Substitutions in a minibinder against a corrinoid adenosyltransferase

The target, corrinoid adenosyltransferase from Synergistota: MAHFNITTKGGDKGTTSLANGERVAKDDRVVELYGTLDECQAALGMAHAFCENEGIAKDIYFVEDYMFGAMAYYAKCDYPAPDPAIMENIAGRVTEALPDAGMHFVRPGDTKCGAALHLARTIARRAERVATPLYRDGRLEDKAYQFLNRLSDVIYLLSLAVDAEKEK

The starting design, a minibinder of 65 residues: VNLEENKDSIVYEQWKRFKRIYRFDAKPAGILDEDDDDDDDEELNEKVNKIFLQLLKALGLRPVQ

Structure prediction before any mutation:
């Protein structure tokens, strides 16, 4: 087998390395957490690709970019924990721009962008569930755990904003 | 990733975007001075590149060459 083989076979035994060098099972909760966020980001990328409103698309882009830093933190890179205040600031601005009273649950699928945002929202909620045992075991900072809840809130608000823009 | 050899690549553009987010996070965390605007800081670039490559590996991504 040549040394330039496309696969190193390092993952063939169901393990992987964290950024700090620790070998863990591929289904380890840390790996599952940042892997779920990777999936969420992919759904946001799809939403961004469908998004026709430039302002909303820039918010989706920012969340995608911010999530790279968050994933670096969860993967044990030397990176600061994500800050829920960053999500709270976006949520506040988007909320103020939404049409007033009468907000209600809307079924996913009225727009392609909104549908992708709803998918991303549910994946972010799954990431929070994956993170909960880590947090209870003292393996996540308060801010890093809180960030996951705020992330799903922001994604939901962006879906409302996209659907409201479509109706105009 | 060898940044000197790849300045015109998609990977370099992704790295620049990641570096911007790192600075955004590191300044309020006290890791960088708030007035640090030097894009040519070689020590910062090496640190950011190390983190970027660790993240790509964790996500199962690798640059195509």
């Amino acid at each position: 087998m040549a040394h330039f083989n496309i696969t190193t076979k390092g993952g063939d035994k169901g393990t992987t390395s964290l950024a700090n060098g620790e070998r863990v099972a591929k289904d380890d909760r840390v790996v599952e957490l940042y892997g779920t966020l990777d999936e969420c980001q992919a759904a946001l990328g799809m939403a961004h690709a469908f998004c026709e409103n430039e302002g909303i698309a820039k918010d989706i882009y920012f969340v995608e970019d911010y999530m790279f830093g968050a994933m670096a933190y969860y993967a044990k890179c030397d990176y600061p924990a994500p800050d829920p205040a960053i999500m709270e600031n976006i949520a506040g601005r988007v909320t103020e721009a939404l049409p007033d009273a009468g907000m209600h649950f809307v079924r996913p699928g009225d727009t392609k962008c909104g549908a992708a945002l709803h998918l991303a929202r549910t994946i972010a909620r799954r990431a929070e569930r994956v993170a909960t045992p880590l947090y209870r075991d003292g393996r996540l900072e308060d801010k890093a755990y809180q960030f996951l809840n705020r992330l799903s809130d922001v994604i939901y608000l962006l879906s409302l904003a996209v659907d409201a823009e479509k109706e105009k | 990733v060898n940044l000197e050899e790849n300045k015109d690549s998609i990977v370099y553009e992704q790295w620049k975007r990641f570096k911007r987010i790192y600075r955004f996070d590191a300044k309020p965390a006290g890791i960088l001075d708030e007035d640090d605007d030097d894009d040519d800081d070689e020590e910062l670039n090496e640190k950011v590149n190390k983190i970027f490559l660790q993240l790509l590996k964790a996500l199962g991504l690798r640059p195509v060459q």

The target site includes a helical surface bearing Tyr34, Asp38, Gln41, Phe62, Asp65, Tyr66, Phe68, Gly69, Met71 and Ala72. Beside it lie Ala19 and a loop running from Cys77 to Asp83, followed by Ile86. The binder meets this site with two helices, and every substitution below is in the binder. All structures and outcomes are computed by a model, not measured.

Trial 1. What happens when Leu55 to Ala is made in the starting design? Prediction: the variant ranks far lower, and the model cannot place it confidently on the target. Leu55, in the second helix, lies against target Phe68, Met71 and Ala72. A lone methyl group probably leaves this hydrophobic patch unfilled.

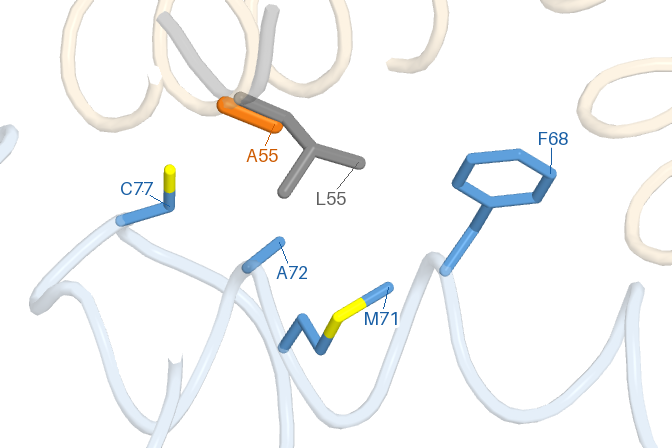
Leu55 to Ala beside target Phe68, Met71, Ala72 and Cys77, with the old side chain gray, the new one orange and target residues blue. Throughout, dashed lines are the polar contacts of just the one model drawn; a bond that most other predictions lack is treated as absent in the text.

Trial 2. How does Phe18 to Asp fare in the starting design? Prediction: binding becomes much less likely, with no reliable docked arrangement. Phe18, in the first helix, rests between target Phe68 and Tyr79. Aspartate removes the ring and offers those aromatic neighbours a charge that would be costly to bury. The starting design stays.

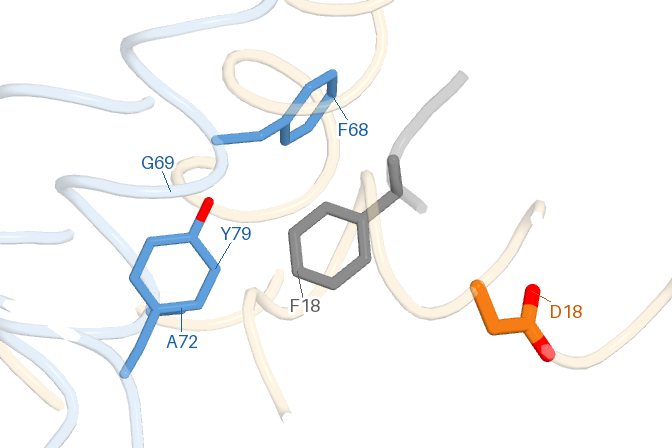
Phe18 to Asp, laid onto the earlier design's pose, near target Phe68, Gly69, Ala72 and Tyr79.

Trial 3. What comes of combining Asp25 to Asn, Pro28 to Lys, Ala58 to Val and Leu61 to Arg? Prediction: the variant ranks higher and becomes the best design so far. Asn25 hydrogen-bonds to target Tyr66, where aspartate bonded to Tyr79. Lys28 grazes target Asp83 and Ile86, while Val58 adds target Ala19 to its contact with Tyr34. In the loop after the second helix, Arg61 forms a salt bridge with target Asp38 and a hydrogen bond with Gln41, where leucine had no lasting partner. That charge pairing plausibly helps, but no substitution can be credited individually.

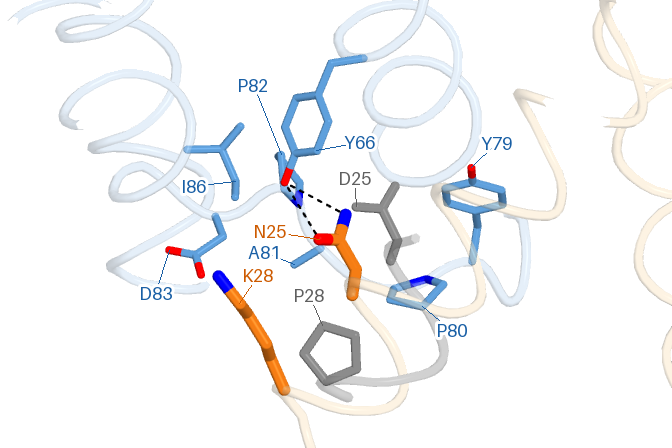
Asp25 to Asn and Pro28 to Lys near target Tyr66, Tyr79, Pro80, Asp83 and Ile86.

Trial 4. With those substitutions carried forward, what does Phe24 to Ile do? Prediction: the binder is expected to bind more tightly, making this the best design so far. Phe24, in the first helix, lost its contacts with target Phe62 and Tyr66 in trial 3. Isoleucine only brushes target Ile86, but binder Ile21 now reaches target Phe62, and binder Leu59 meets target Met71. The smaller side chain may let its neighbours settle closer.

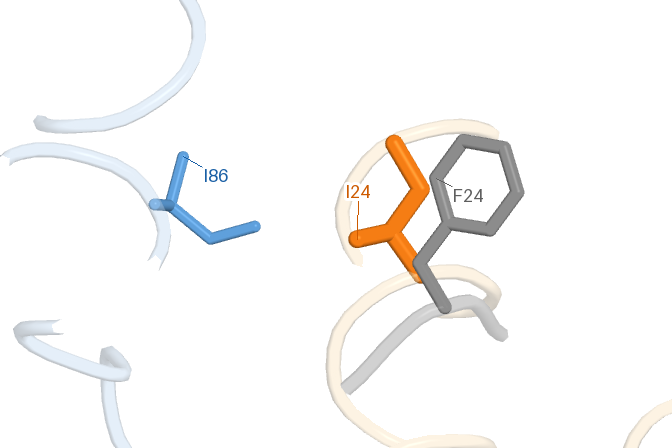
Phe24 to Ile beside target Ile86.

Trial 5. How do Ile51 to Arg, Leu55 to Gln, Leu56 to Met and Arg62 to Leu fare together? Prediction: the variant falls far below the best design so far. Ile51 lay along target Cys77, Asp78 and Tyr79. Arg51 engages only Asp78, gaining a salt bridge as binder Lys47 loses its own. Gln55 hydrogen-bonds to the backbone of target Phe68 but brings an amide into the hydrophobic patch. Met56 leans on that phenylalanine, and Leu62 is idle. The new polar bonds may not repay the loss of hydrocarbon surface.

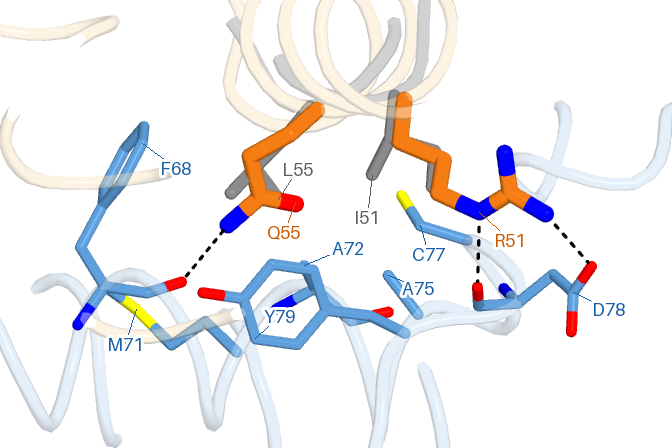
Leu55 to Gln and Ile51 to Arg near target Phe68, Met71, Ala72, Cys77, Asp78 and Tyr79.

Trial 6. What is the effect of Ile21 to Gln? Prediction: binding is modelled as much weaker. Ile21, in the first helix, touches target Phe62, Asp65 and Tyr66. Glutamine keeps the last two but loses Phe62, and the backbone hydrogen bond from binder Phe18 to target Tyr79 disappears. A branched hydrophobic side chain seems to fit here better than a flexible polar one.

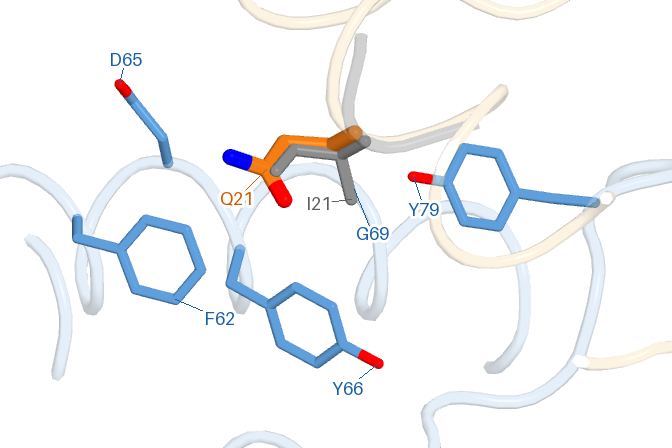
Ile21 to Gln among target Phe62, Asp65, Tyr66, Gly69 and Tyr79.

Trial 7. Where do Ile21 to Val, Asn25 to Ala, Leu55 to Gln and Arg61 to Tyr leave the design? Prediction: it ranks lower. Val21 falls short of target Phe62, Ala25 cannot hydrogen-bond to target Tyr66, and Tyr61 gives up target Asp38 and Gln41. Gln55 sits as it did in trial 5. The drop is smaller here, which suggests that Gln55 alone does not explain the earlier one.

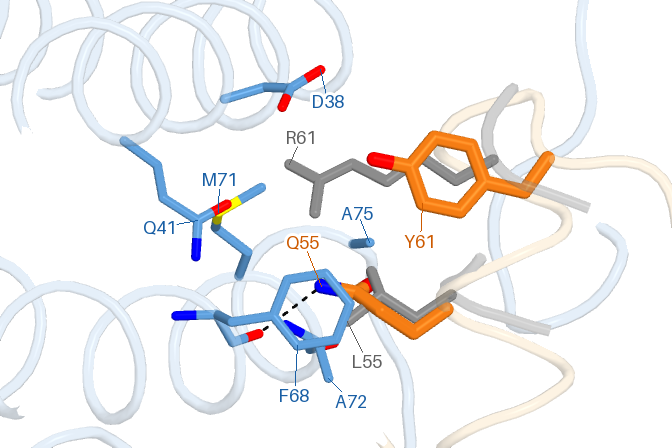
Leu55 to Gln and Arg61 to Tyr near target Asp38, Gln41, Phe68, Met71 and Ala72.

Trial 8. What follows from Phe18 to Tyr, Lys28 to Gly, Val58 to Ile and Arg61 to Asn? Prediction: the model finds binding far less likely. Tyr18 stays between target Phe68 and Tyr79 but loses Gly69, Ala72 and the backbone hydrogen bond, perhaps because its hydroxyl fits poorly. Gly28 and Asn61 lose their predecessors' target contacts. Ile58 adds target Ala19 and Ala75, apparently too little to compensate.

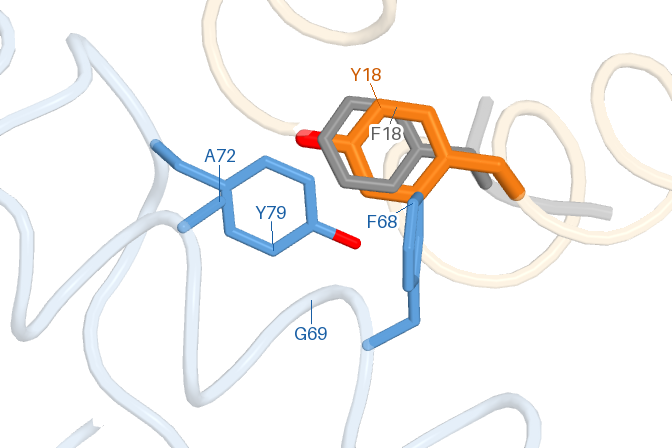
Phe18 to Tyr among target Phe68, Gly69, Ala72 and Tyr79.

Trial 9. Does Arg62 to Lys make a difference? Prediction: the ranking is about the same, and the trial 4 design stays. This loop arginine only skims target Thr8. Lysine keeps the positive charge and drops a contact that probably contributes little.

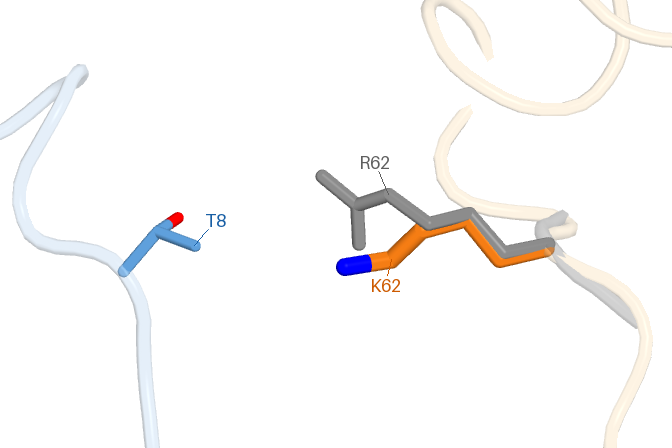
Arg62 to Lys near target Thr8.

Trial 10. What do Arg17 to Lys, Ile21 to Ala, Ala26 to Gly and Leu59 to Tyr do together? Prediction: the variant ranks much lower. Lys17 preserves the salt bridge to target Asp65, and Gly26 remains at the fringe of target Pro80. Ala21, however, loses target Phe62, Asp65 and Tyr66. Tyr59 gives up target Phe68 while gaining Ala75 and a hydrogen bond to the Met71 backbone. Given trial 6, losing Ile21 is a likely contributor.

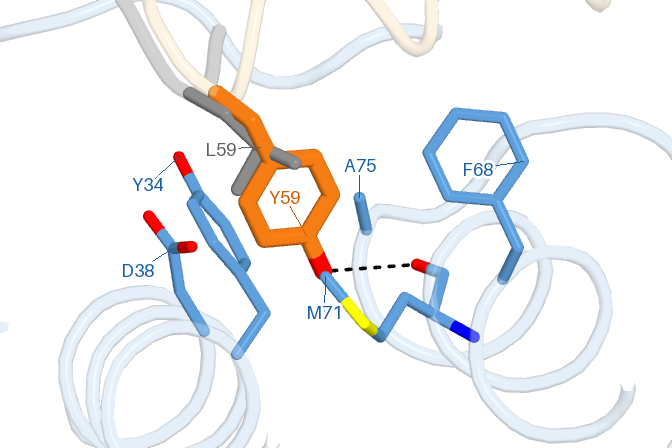
Leu59 to Tyr among target Tyr34, Asp38, Phe68, Met71 and Ala75.

Trial 11. How does the design respond to Asp33 to Pro? Prediction: its rank hardly moves, and proline is not kept. Neither residue engages the target, and the loop between the binder's helices seems to tolerate a stiffer backbone.

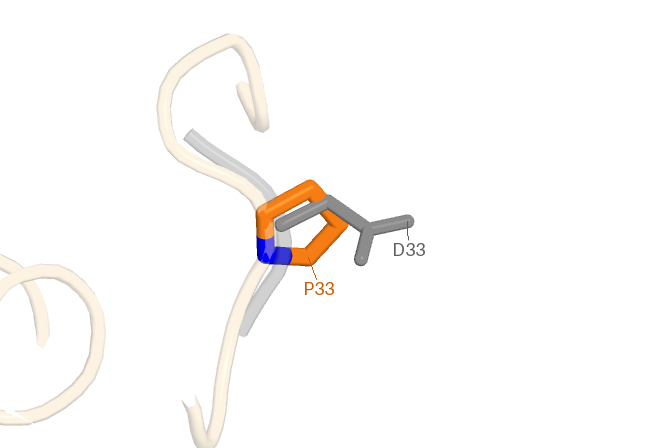
Asp33 to Pro, with no target residue close enough to draw.

Trial 12. What about Leu3 to Ile, Asp36 to Tyr, Glu46 to Gln and Arg62 to Lys? Prediction: binding is about as likely as before, and none is carried forward. Positions 3 and 36, in loops, and 46, in the second helix, have no lasting target contacts before or after. Lys62 again loses only the faint touch on target Thr8.

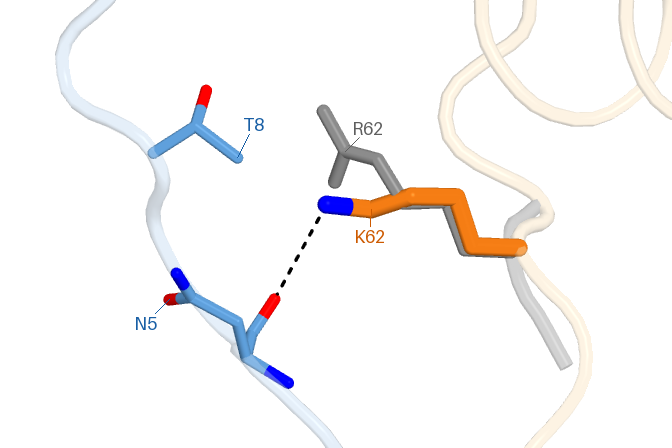
Arg62 to Lys near target Asn5 and Thr8.

Trial 13. What results from Gln14 to Ile, Phe18 to Met, Tyr22 to Lys and Lys28 to Arg, all in the first helix? Prediction: the rank drops sharply, and the model settles on no dependable complex. Phe18 and Tyr22 both lay against target Tyr79, with Tyr22 also covering Pro80. Gln14 skimmed target Phe68, and Lys28 met Asp83 and Ile86. Removing both rings probably weakens the hold on the target loop, though the new contacts cannot be read.

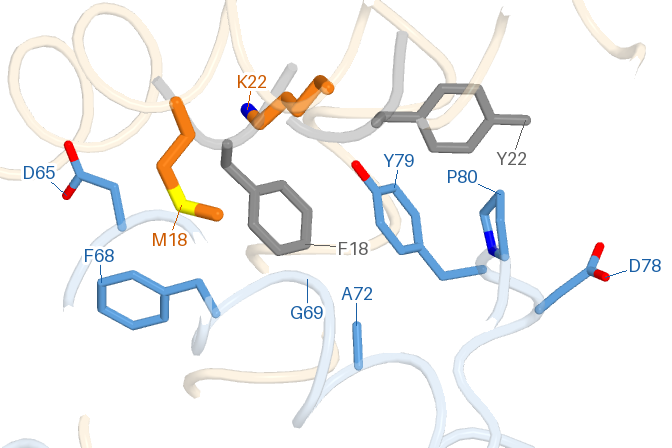
Phe18 to Met and Tyr22 to Lys near target Phe68, Ala72, Tyr79 and Pro80.

Trial 14. How do Asn25 to Phe, Ile51 to Phe, Leu55 to Met and Val58 to Ile compare with the best design so far? Prediction: the variant is expected to bind more weakly. Phe25 spreads across target Gly69, Ala70 and Tyr79 to Pro82, but cannot hydrogen-bond to Tyr66. Phe51 and Ile58 keep their predecessors' partners, and Met55 adds target Ala75. Meanwhile binder Phe18 loses target Gly69, Ala72 and its backbone hydrogen bond, so the added bulk may displace it.

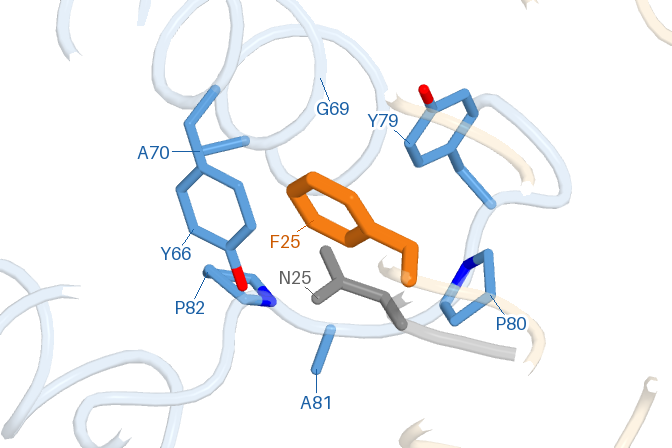
Asn25 to Phe among target Tyr66, Gly69, Ala70 and Tyr79 to Pro82.

Trial 15. What happens with Ile21 to Pro, Asn25 to Ser, Lys28 to Ala and Val58 to Ala? Prediction: the design ranks far lower. Pro21 loses target Phe62 and, lacking a backbone amide hydrogen, may distort the first helix. Ser25 keeps the hydrogen bond to target Tyr66 and Ala58 still meets Tyr34, while Ala28 retains only a trace of contact with Asp83. Proline is a plausible cause but is not tested alone.

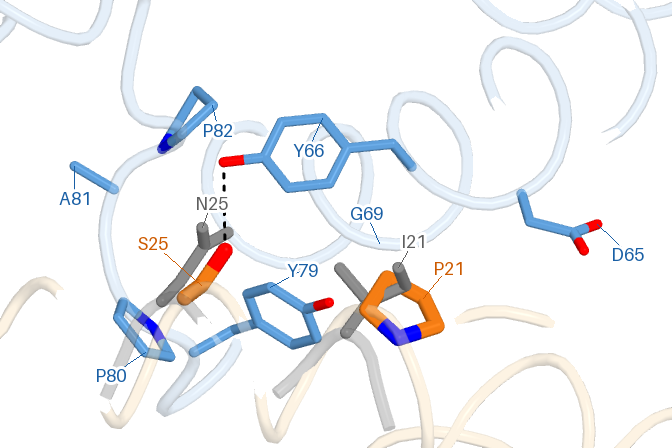
Asn25 to Ser and Ile21 to Pro near target Asp65, Tyr66, Tyr79 and Pro80.

Trial 16. Does Trp15 to Phe shift the ranking? Prediction: it stays essentially level, and tryptophan is retained. Although position 15 is in the first helix, neither ring makes sustained contact with the target, which probably explains the tolerance.

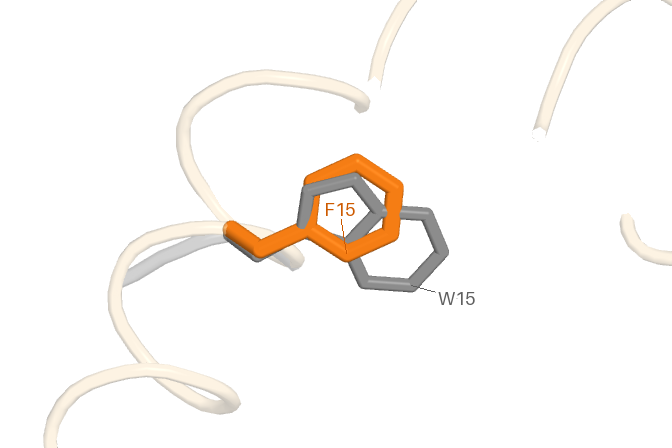
Trp15 to Phe, with no target residue within drawing range.

Trial 17. What is the outcome of Tyr22 to Met, Lys28 to Tyr, Gln54 to Trp and Arg61 to Asn? Prediction: binding is far less likely, and the binder's placement becomes uncertain. The original residues met target Tyr79 and Pro80, Asp83 and Ile86, Ala19, and Asp38 and Gln41, respectively. Losing the ring at 22 and the charge at 61 could both matter, as could tryptophan's bulk, but these effects cannot be separated.

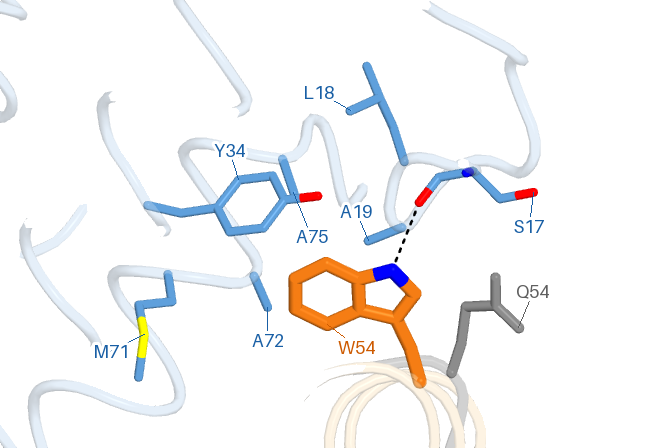
Gln54 to Trp near target Ser17, Leu18, Ala19, Tyr34 and Met71.

Trial 18. What does Gln14 to Glu do on its own? Prediction: there is no appreciable change in rank, so glutamine stays. The glancing contact with target Phe68 goes, and binder Gln54 gains a hydrogen bond to the backbone of target Ala19. Position 14 seems peripheral enough to accept a charge.

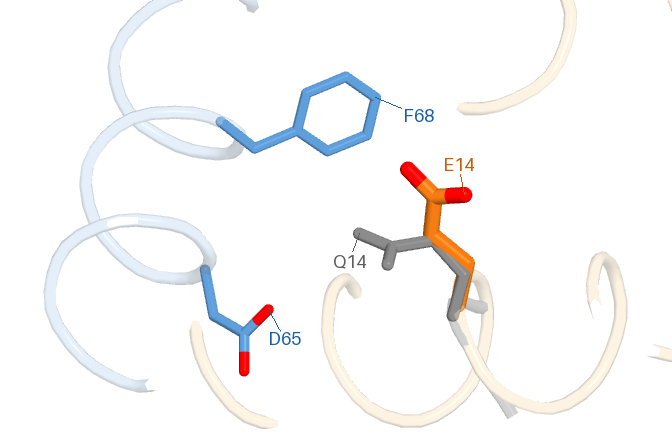
Gln14 to Glu near target Asp65 and Phe68.

Trial 19. How does Ile10 to Leu fare? Prediction: it ranks about level with the best design so far and is not adopted. The swap keeps size and hydrophobicity at a first-helix position where neither residue engages the target.

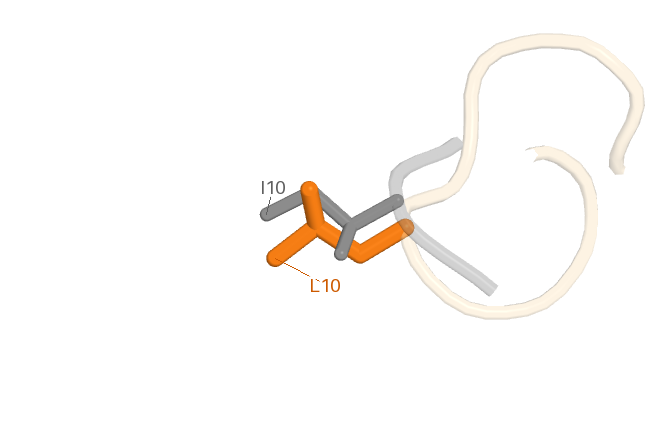
Ile10 to Leu, with no target residue near enough to show.

The best design overall comes from trial 4 and carries Phe24 to Ile, Asp25 to Asn, Pro28 to Lys, Ala58 to Val and Leu61 to Arg. It ranks higher than the start, and the model is confident in its interface.

The final sequence: VNLEENKDSIVYEQWKRFKRIYRINAKKAGILDEDDDDDDDEELNEKVNKIFLQLLKVLGRRPVQ

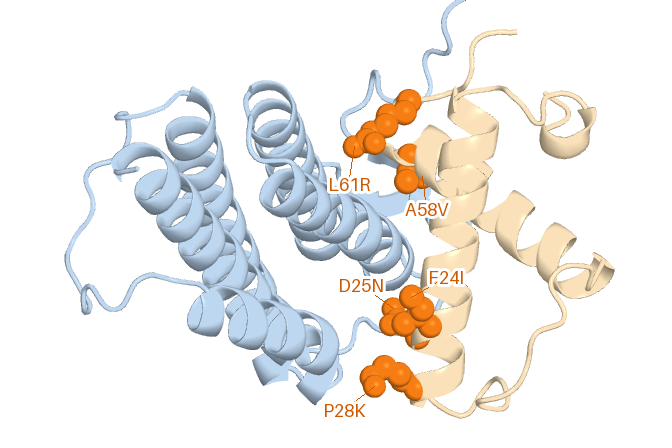
The whole final complex, with the target pale blue, the binder pale orange and side chains that differ from the start as orange spheres.

Against this target, the predictions favor a closely fitted hydrophobic centre. Single substitutions give the firmest evidence: the binder does best with Phe18 between target Phe68 and Tyr79, Ile21 against target Phe62 and Tyr66, and Leu55 over target Phe68, Met71 and Ala72. Isoleucine is also preferred to phenylalanine at 24.

Support for the rest comes from combined substitutions and modelled contacts. The favored design sets binder Tyr22 and Ile51 against the target loop around Tyr79, and Val58 and Leu59 against target Tyr34. Polar partners surround this centre: binder Arg17, Lys47 and Arg61 pair with target Asp65, Asp78 and Asp38, Asn25 hydrogen-bonds to target Tyr66, and Lys28 lies by target Asp83.

The predictions argue against shrinking the central side chains or making them polar, and against added bulk that may unseat binder Phe18. The substitutions tried at binder positions 3, 10, 15, 33, 36, 46 and 62, and glutamate at 14, make little predicted difference.